Substitutions in a minibinder for a type III secretion system chaperone

The target is a type III secretion system chaperone from Pseudomonadota.

Target sequence: MNDHINRLLTDFGNALGLEGLALDENGYCCLSFDDVVVNIESVGDSSLVLLYSSLGVLSADAGPEACRRLLEANYFFHGTGGATIGLDGPTGGVAITRVVDAAGMEVLDWEAVIKAFVDAAESCAALFDAAPAAAAEAAAAPSRFEQFIRG

Starting binder sequence: MSRLRLEVYVLSNENVVRHRLEEIDEKERERFIRKIERIIERLERSGFAETYRGRIQLKALRKQLEILRNA

Modelled complex:
């Protein structure tokens, strides 16, 4: 149930001067911390929370070294602070994700999780070559509703 | 480095954004607008905007942008 998650978000927001922070009707909340966008999503009826951030697009000409660095960061979460880095094959899109159980968390636990996630997102964004603006525009696919269905 | 000193914006809750608008001046409102514009640009370039979760994020960002621009 989302009541505990919303209490954590409200307390977290109040500490930051953000009154009324909560999940929306879709179980979703989105914040930015400087240039890092953190998406927060409840998982069904559970106490689980999914955190995710898009890190950019892996350049078509980045070569295997960038992928190796991303995999090294994933190794036992040493470079991701408990999160996982994933690559969307069709687009080259790179995201960092983490699932946490909010059950039993207090606001300080939540703050620590968010801090670690933001730190990891910044660090991991630096591990690969983002597509140049012109190439990124060309690589940006037209609306692909079918990709949405496949997940 | 303390994350509590970072510039934090709420990007997905209309009531929170409207409440924030009552507290900020025109210069801060314009900065908020440009921040959202940059986030939307990155999202659309990444291809993430075409996914289910990316569409949810984009819809929220566009709604907040509309609110801020019409203030």
């Amino acid at each position: 149930m989302n009541d505990h998650i919303n209490r954590l978000l409200t307390d977290f927001g109040n500490a930051l001067g953000l009154e009324g922070l909560a999940l929306d009707e879709n179980g979703y909340c989105c914040l930015s911390f400087d240039d890092v966008v953190v998406n927060i999503e409840s998982v069904g009826d559970s106490s689980l929370v999914l955190l995710y951030s898009s890190l950019g697009v892996l350049s078509a000409d980045a070569g295997p070294e960038a992928c190796r660095r991303l995999l090294e960061a994933n190794y036992f979460f040493h470079g991701t602070g408990g999160a996982t880095i994933g690559l969307d094959g069709p687009t080259g899109g790179v995201a960092i994700t983490r699932v946490v159980d909010a059950a039993g968390m207090e606001v300080l636990d939540w703050e620590a999780v968010i801090k670690a996630f933001v730190d990891a997102a910044e660090s991991c964004a630096a591990l690969f070559d983002a597509a140049p603006a012109a190439a990124a525009e060309a690589a940006a696919a037209p609306s692909r509703f079918e990709q949405f269905i496949r997940g | 480095m303390s994350r509590l000193r970072l510039e934090v914006y709420v990007l997905s809750n209309e009531n929170v954004v409207r409440h924030r608008l009552e507290e900020i001046d025109e210069k801060e409102r314009e900065r908020f607008i440009r921040k959202i514009e940059r986030i939307i640009e990155r999202l659309e370039r990444s291809g993430f905007a075409e996914t289910y979760r990316g569409r949810i994020q984009l819809k929220a960002l566009r709604k907040q942008l509309e609110i801020l621009r019409n203030a």

Every structure and change in binding described here is a computational prediction, unconfirmed by experiment.

Q: The starting binder is the first baseline. Its loop residue L11 forms a backbone hydrogen bond with target C30 and packs against target C30, L31, S32 and V37. Can L11R be regarded as beneficial for engaging the target?

A: No, it is predicted to be highly detrimental, and the baseline stays. No reliable bound arrangement emerges. A long, charged arginine is probably a poor match for the largely nonpolar patch that leucine covers.

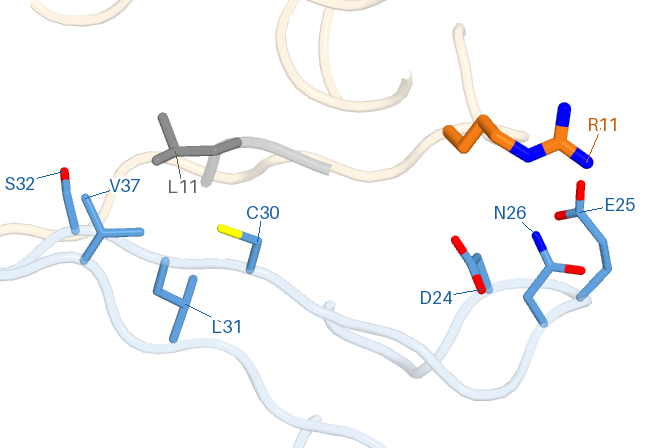
L11R, overlaid on the earlier pose near target C30, L31, S32 and V37, with the old side chain gray, the new one orange and target residues blue. Each close-up shows one of several predicted models, with close polar atoms joined by dashes; the description keeps to bonds found in a majority of the models.

Q: Binder R3 has no steady target contact, while R53, in the third helix, forms a salt bridge with target E41 and rests on target Y52. If R3Y and R53Y went into the binder, would the complex be more or less stable?

A: Much less stable, by prediction, and the binder cannot be placed with confidence. Tyrosine cannot replace the positive charge facing target E41, which is a plausible cause, although the two substitutions are not tested separately.

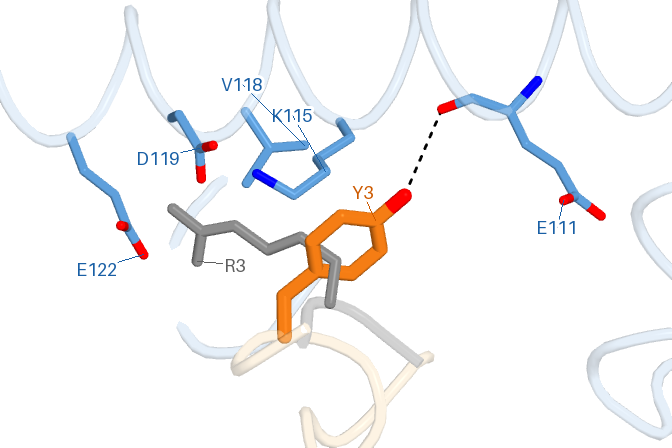
R3Y, with target E111, K115, V118, D119 and E122.

Q: Binder M1 makes no lasting contact. Q57, in the third helix, lies against target C30 and hydrogen bonds to target N39. What do M1E and Q57K do to the interaction?

A: They greatly loosen the predicted interaction, leaving no trustworthy pose to inspect. Lysine may fit badly where a shorter, neutral amide sits, but a contribution from M1E cannot be excluded.

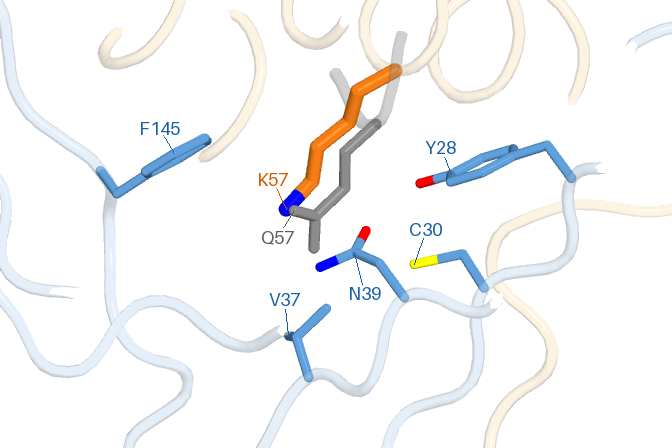
Q57K, with target Y28, C30, V37 and N39.

Q: This step returns to binder L11, which covers target C30, L31, S32 and V37. With L11K, does the binder become less sticky toward the target?

A: Yes, it is predicted to be far less sticky, and its placement is uncertain. Lysine and arginine each fail as single substitutions, which suggests that this site needs a nonpolar side chain. Burying a charge costs its favorable contact with water.

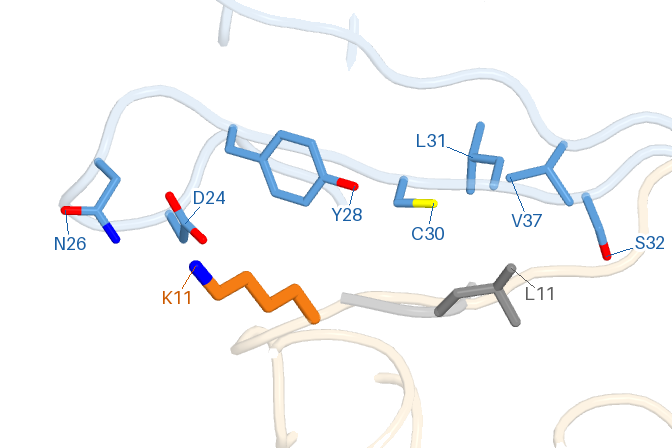
L11K, overlaid on the earlier pose near target C30, L31, S32 and V37.

Q: Binder T51 and Y52 sit where a loop enters the third helix, and neither touches the target consistently. What would you expect from T51F with Y52I?

A: Expect much weaker binding, as no convincing complex is predicted. The contacts do not explain this. One possibility is that the pair disturbs the local fold that positions neighboring binder R53.

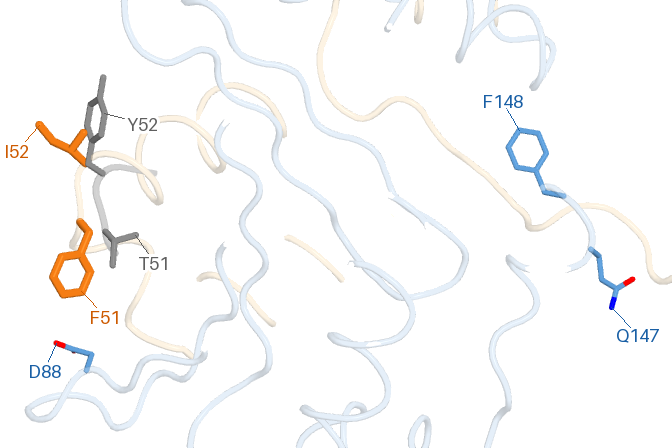
T51F and Y52I, with target D88, Q147 and F148.

Q: Binder Q57 touches target C30 and hydrogen bonds to target N39. For binding, is Q57H on its own an upgrade or a downgrade?

A: A large predicted downgrade, with no dependable pose. Histidine can also form hydrogen bonds, but its rigid ring probably cannot reproduce the reach and geometry of glutamine.

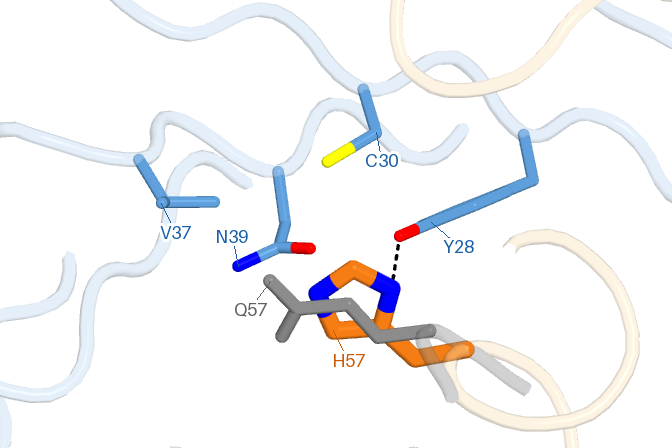
Q57H, with target Y28, C30, V37 and N39.

Q: Binder L11 lies on target C30 through S32 and V37, and binder Q57 meets target C30 and N39. Can L11I with Q57M be regarded as beneficial?

A: No, the pair is computed to be very detrimental, and the new contacts cannot be assigned. Isoleucine branches closer to the backbone than leucine, and methionine lacks glutamine's amide. Either difference could be responsible, even though neither adds charge.

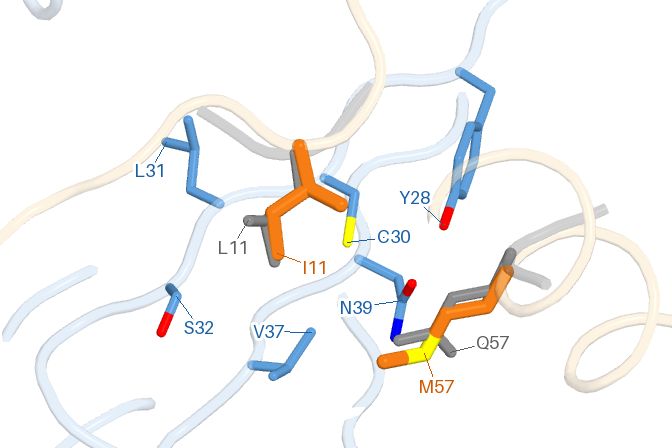
L11I and Q57M, with target C30, L31, S32, V37 and N39.

Q: V8, in the binder's strand, packs against target F33, and V16, in its first helix, against target G20. With V8F and V16T, would the complex be more or less stable?

A: Far less stable in the prediction, which finds no well-defined binding mode. Phenylalanine may be too bulky beside target F33, or threonine's hydroxyl may be unwelcome at a packing contact.

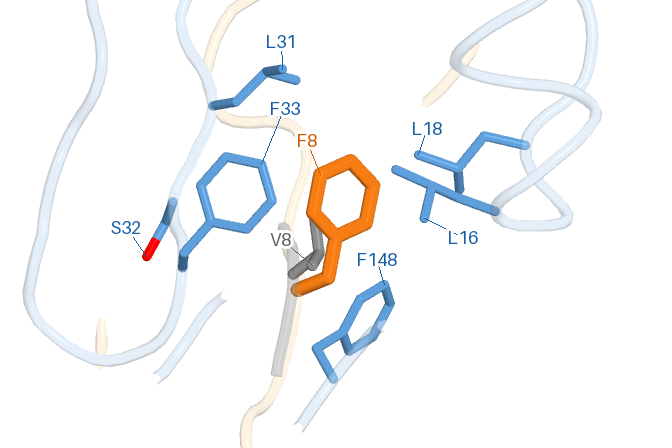
V8F, with target L16, L18, L31 and F33.

Q: Binder E41, in the second helix, has no regular partner on the target, while I56, in the third, leans on target Y28. What do E41R and I56K do to the interaction?

A: They loosen the modelled interaction. Binder R41 still finds no partner, and K56 keeps the contact with target Y28 while adding a salt bridge to target E41. The new ion pair may not repay the loss of isoleucine's nonpolar bulk, though the charge reversal at binder position 41 could also matter.

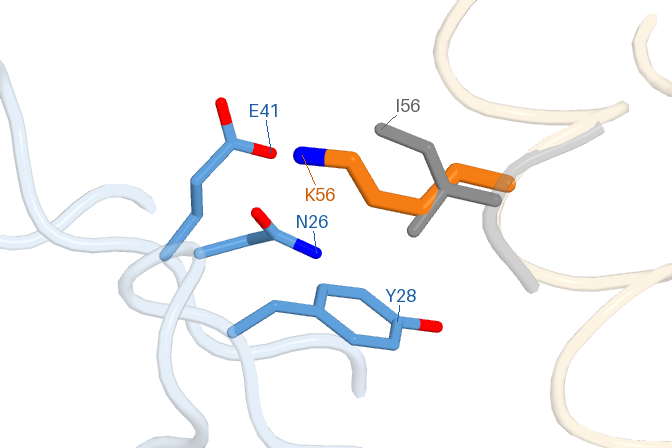
I56K, with target N26, Y28 and E41.

Q: Binder V10, in the strand, touches target L18, L21 and L31, and binder V16 touches target G20. With V10I and V16Q, does the binder become less sticky?

A: Yes, it is predicted to be less sticky. Binder I10 reaches only target L31, while Q16 rests on target L21 and hydrogen bonds to the backbone of target G20 and A22. Those polar bonds may be a poor trade for packing near target L18, but the two effects cannot be separated.

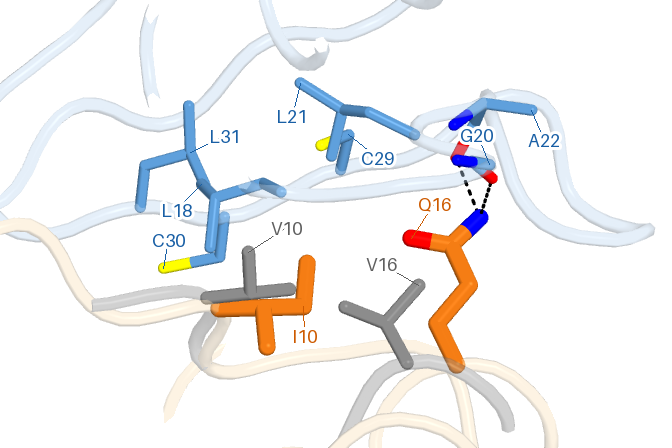
V10I and V16Q, with target L18, G20, L21, A22 and L31.

Q: Binder V8 sits against target F33. What would you expect if V8I alone were applied?

A: Expect stronger binding, probably, and this variant becomes the baseline. Binder I8 keeps target F33 and also reaches target L16. Elsewhere, binder R53 gains contact with target L50, and binder L6 eases away from target D34. The extra carbon likely fills spare hydrophobic space while preserving the branched shape that suits a strand.

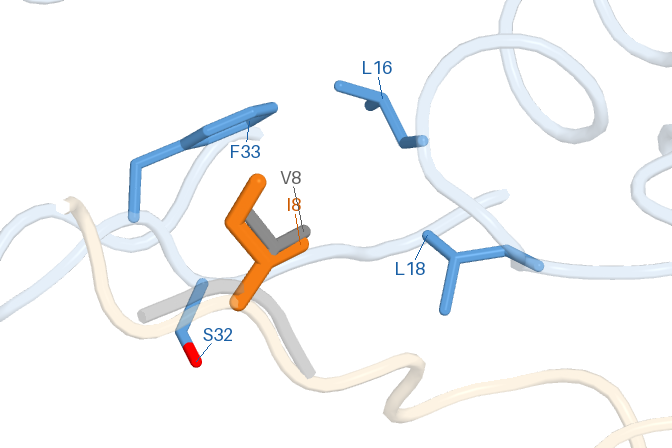
V8I, with target L16, L18, S32 and F33.

Q: Binder L6, in the loop before the strand, now only grazes target D34, and binder I56 rests on target Y28. Is L6K with I56K an upgrade or a downgrade?

A: Neither; it is a predicted sideways move and is not kept. Binder K6 lies along target F33, D34 and V118 and forms a salt bridge with target E122, while K56 stays on target Y28. A gain at one position may be cancelling a cost at the other.

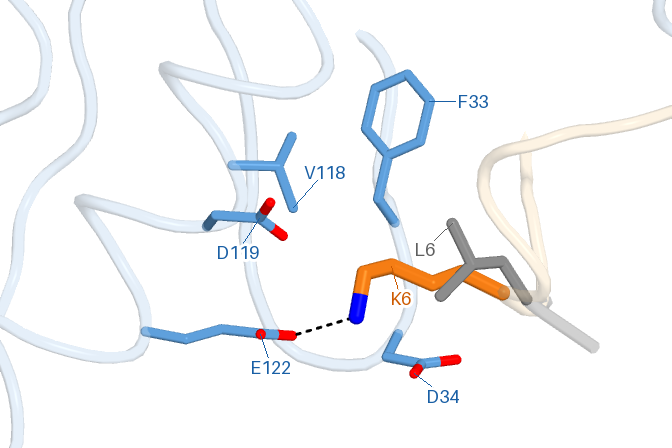
L6K, with target F33, D34, V118 and E122.

Q: Binder L6 still has just its glancing contact with target D34. Can L6V be regarded as beneficial for engaging the target?

A: No, it is predicted to be detrimental. Binder V6 packs against target F33 and D34, and the binder shifts its position. The added contacts do not explain the loss, though the shift might worsen the fit elsewhere.

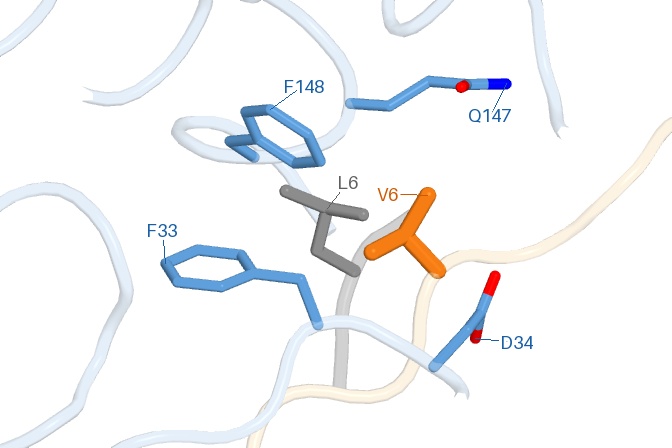
L6V, with target F33, D34, Q147 and F148.

Q: Binder L6 skims target D34, and R38, in the second helix, makes no persistent contact. If L6K and R38K went in, would the complex be more or less stable?

A: More stable, by prediction, so both join V8I in the baseline. The pose shifts, with binder K6 again meeting target F33, D34 and V118 and pairing with target E122. Binder K38 has no steady contact. Lysine's nonpolar stem and charged tip plausibly suit this mixed surface, although L6K is never tested alone.

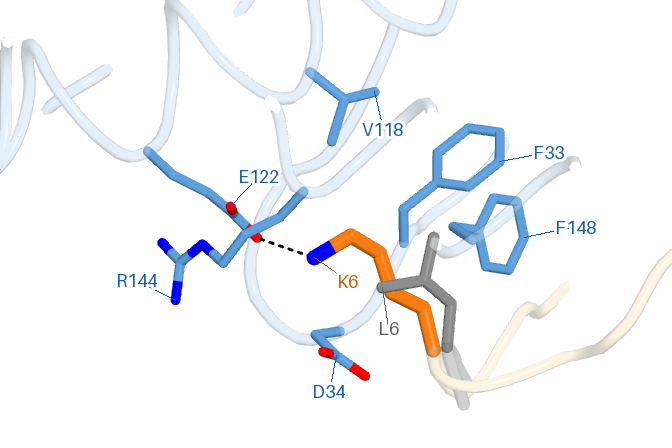
L6K, with target F33, D34, V118, E122 and R144.

Q: L4, in the binder's opening loop, brushes target L16. What does L4E do to the interaction?

A: Nothing notable; the predicted interaction holds and the baseline is unchanged. Binder E4 makes no lasting contact. Leucine apparently contributes little in this pose, and glutamate can probably remain in water.

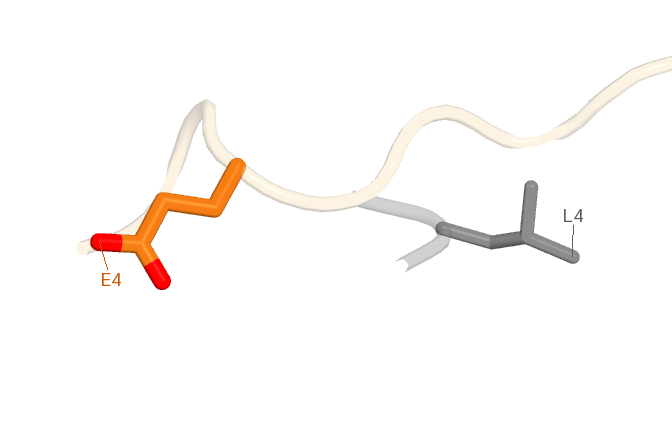
L4E, with the old binder overlaid on the new pose and no target residue close enough to draw.

Q: In this baseline, binder Q57 only lightly touches target Y28, C30, V37 and N39. With Q57T, does the binder become less sticky?

A: Yes, far less sticky in the prediction. Binder T57 hydrogen bonds to target Y28 and N39, but binder K6 loses its packing against target F33, D34 and V118. The shorter side chain may make its bonds at the expense of the wider fit. Together with Q57H, this suggests that glutamine's length and shape matter.

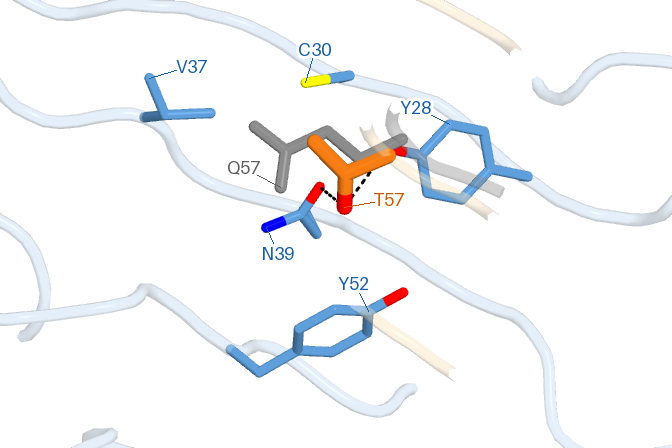
Q57T, with target Y28, C30, V37 and N39.

Q: Y9, in the binder's strand, pairs backbone to backbone with target S32. S12, in the next loop, nestles against target Y28, C29 and C30 and hydrogen bonds to the C30 backbone. What would you expect from Y9Q with S12M?

A: Expect much weaker binding, with no credible pose predicted. Methionine lacks serine's hydroxyl and may crowd a tight spot, while glutamine may support the strand less well than tyrosine. Either could account for the result.

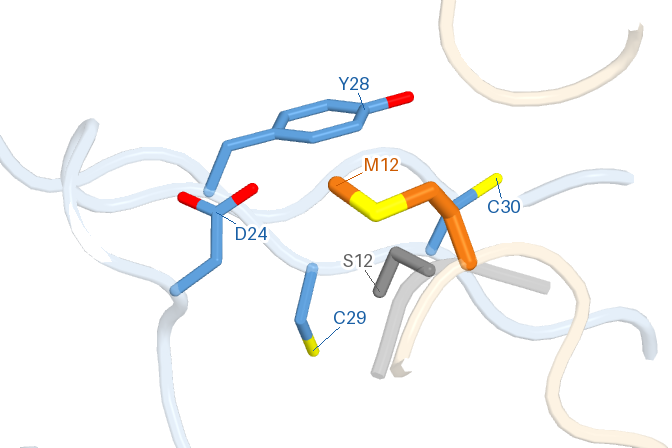
S12M, with target D24, Y28, C29 and C30.

Q: Binder R3 has no stable partner, and H19, in the first helix, touches and hydrogen bonds to target E19. Is R3G with H19Q an upgrade or a downgrade?

A: Neither; predicted binding is about equal, and the baseline stays. Binder Q19 preserves the hydrogen bond, and G3 just reaches target K115. Binder R5 takes over from K6 against target F33, D34 and V118. Exchanging similar contacts probably leaves little net change.

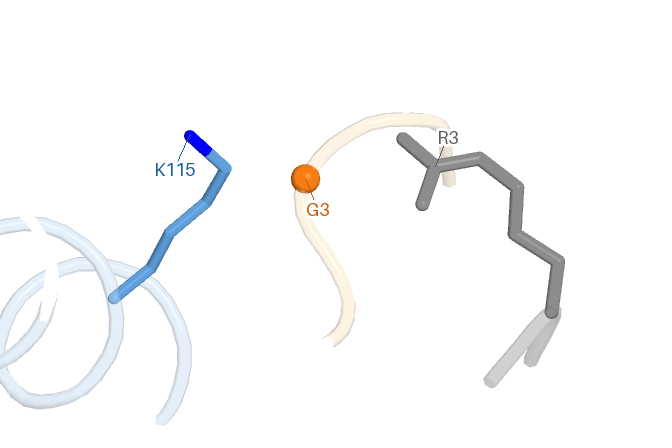
R3G near target K115, with the old binder overlaid on the new pose.

Q: Binder V10 now packs only against target L31, and E23, in the first helix, sits near the like charge of target E19. Can V10P with E23R be regarded as beneficial?

A: Yes, the pair is predicted to be beneficial and is carried forward. Binder P10 rests on target L18, and R23 forms a salt bridge with target E19. Binder R5 again replaces K6 against target F33, D34 and V118. Turning repulsion into attraction is a likely help, and proline may stiffen the end of the strand, but neither substitution can take sole credit.

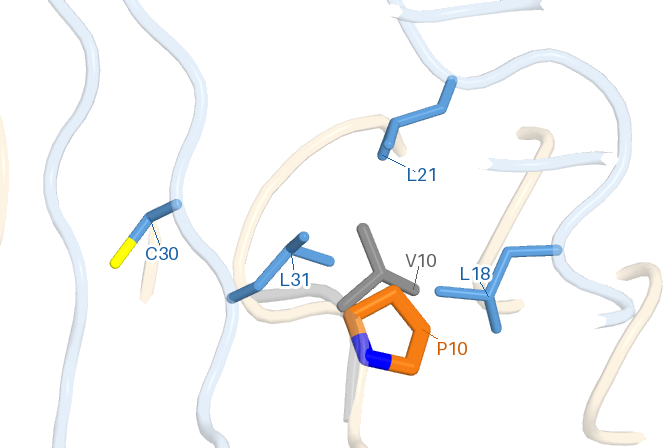
V10P, with target L18, L21, C30 and L31.

The best design overall carries L6K, V8I, V10P, E23R and R38K. It is predicted to bind far better than the starting binder, with a confidently modelled interface.

Final binder sequence: MSRLRKEIYPLSNENVVRHRLERIDEKERERFIRKIEKIIERLERSGFAETYRGRIQLKALRKQLEILRNA

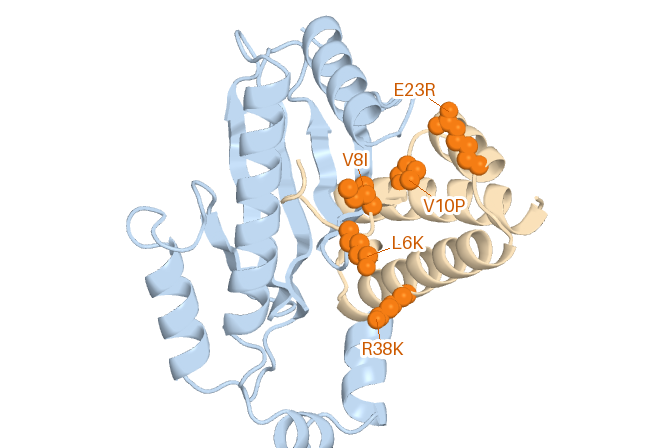
The whole final complex, with the target pale blue, the binder pale orange and side chains that differ from the start shown as orange spheres.

The predictions favor a binder that lays a short strand alongside the target's, with the backbones of binder E7, Y9 and L11 bonded to target D34, S32 and C30. Along it they favor nonpolar side chains of well-matched size: isoleucine at position 8 against target L16 and F33, and leucine at 11 over target C30 through S32. In the best design, binder P10 meets target L18, and the small, polar S12 bonds to the backbone of target C30.

Around this core, the favored designs face acidic target residues with positive charges. Binder R5 pairs with target D119 and E122, R23 with target E19, K35 with target D35, and R53 with target E41. The opening loop appears adaptable, since either binder R5 or K6 can cover target F33 and V118. Nonpolar binder residues I39, F48 and I56 add packing against target V37, Y52 and Y28, respectively, and glutamine is the preferred residue among those tried at position 57.

The predictions argue most clearly against a positive charge at binder position 11, histidine or threonine at 57, and valine at 6. Paired substitutions also suggest caution about adding much bulk at 8 or 12, removing the charge at 53, or altering 51 and 52. An extra hydrogen bond or salt bridge is no guarantee of better predicted binding, and seems most useful when the surrounding packing is preserved.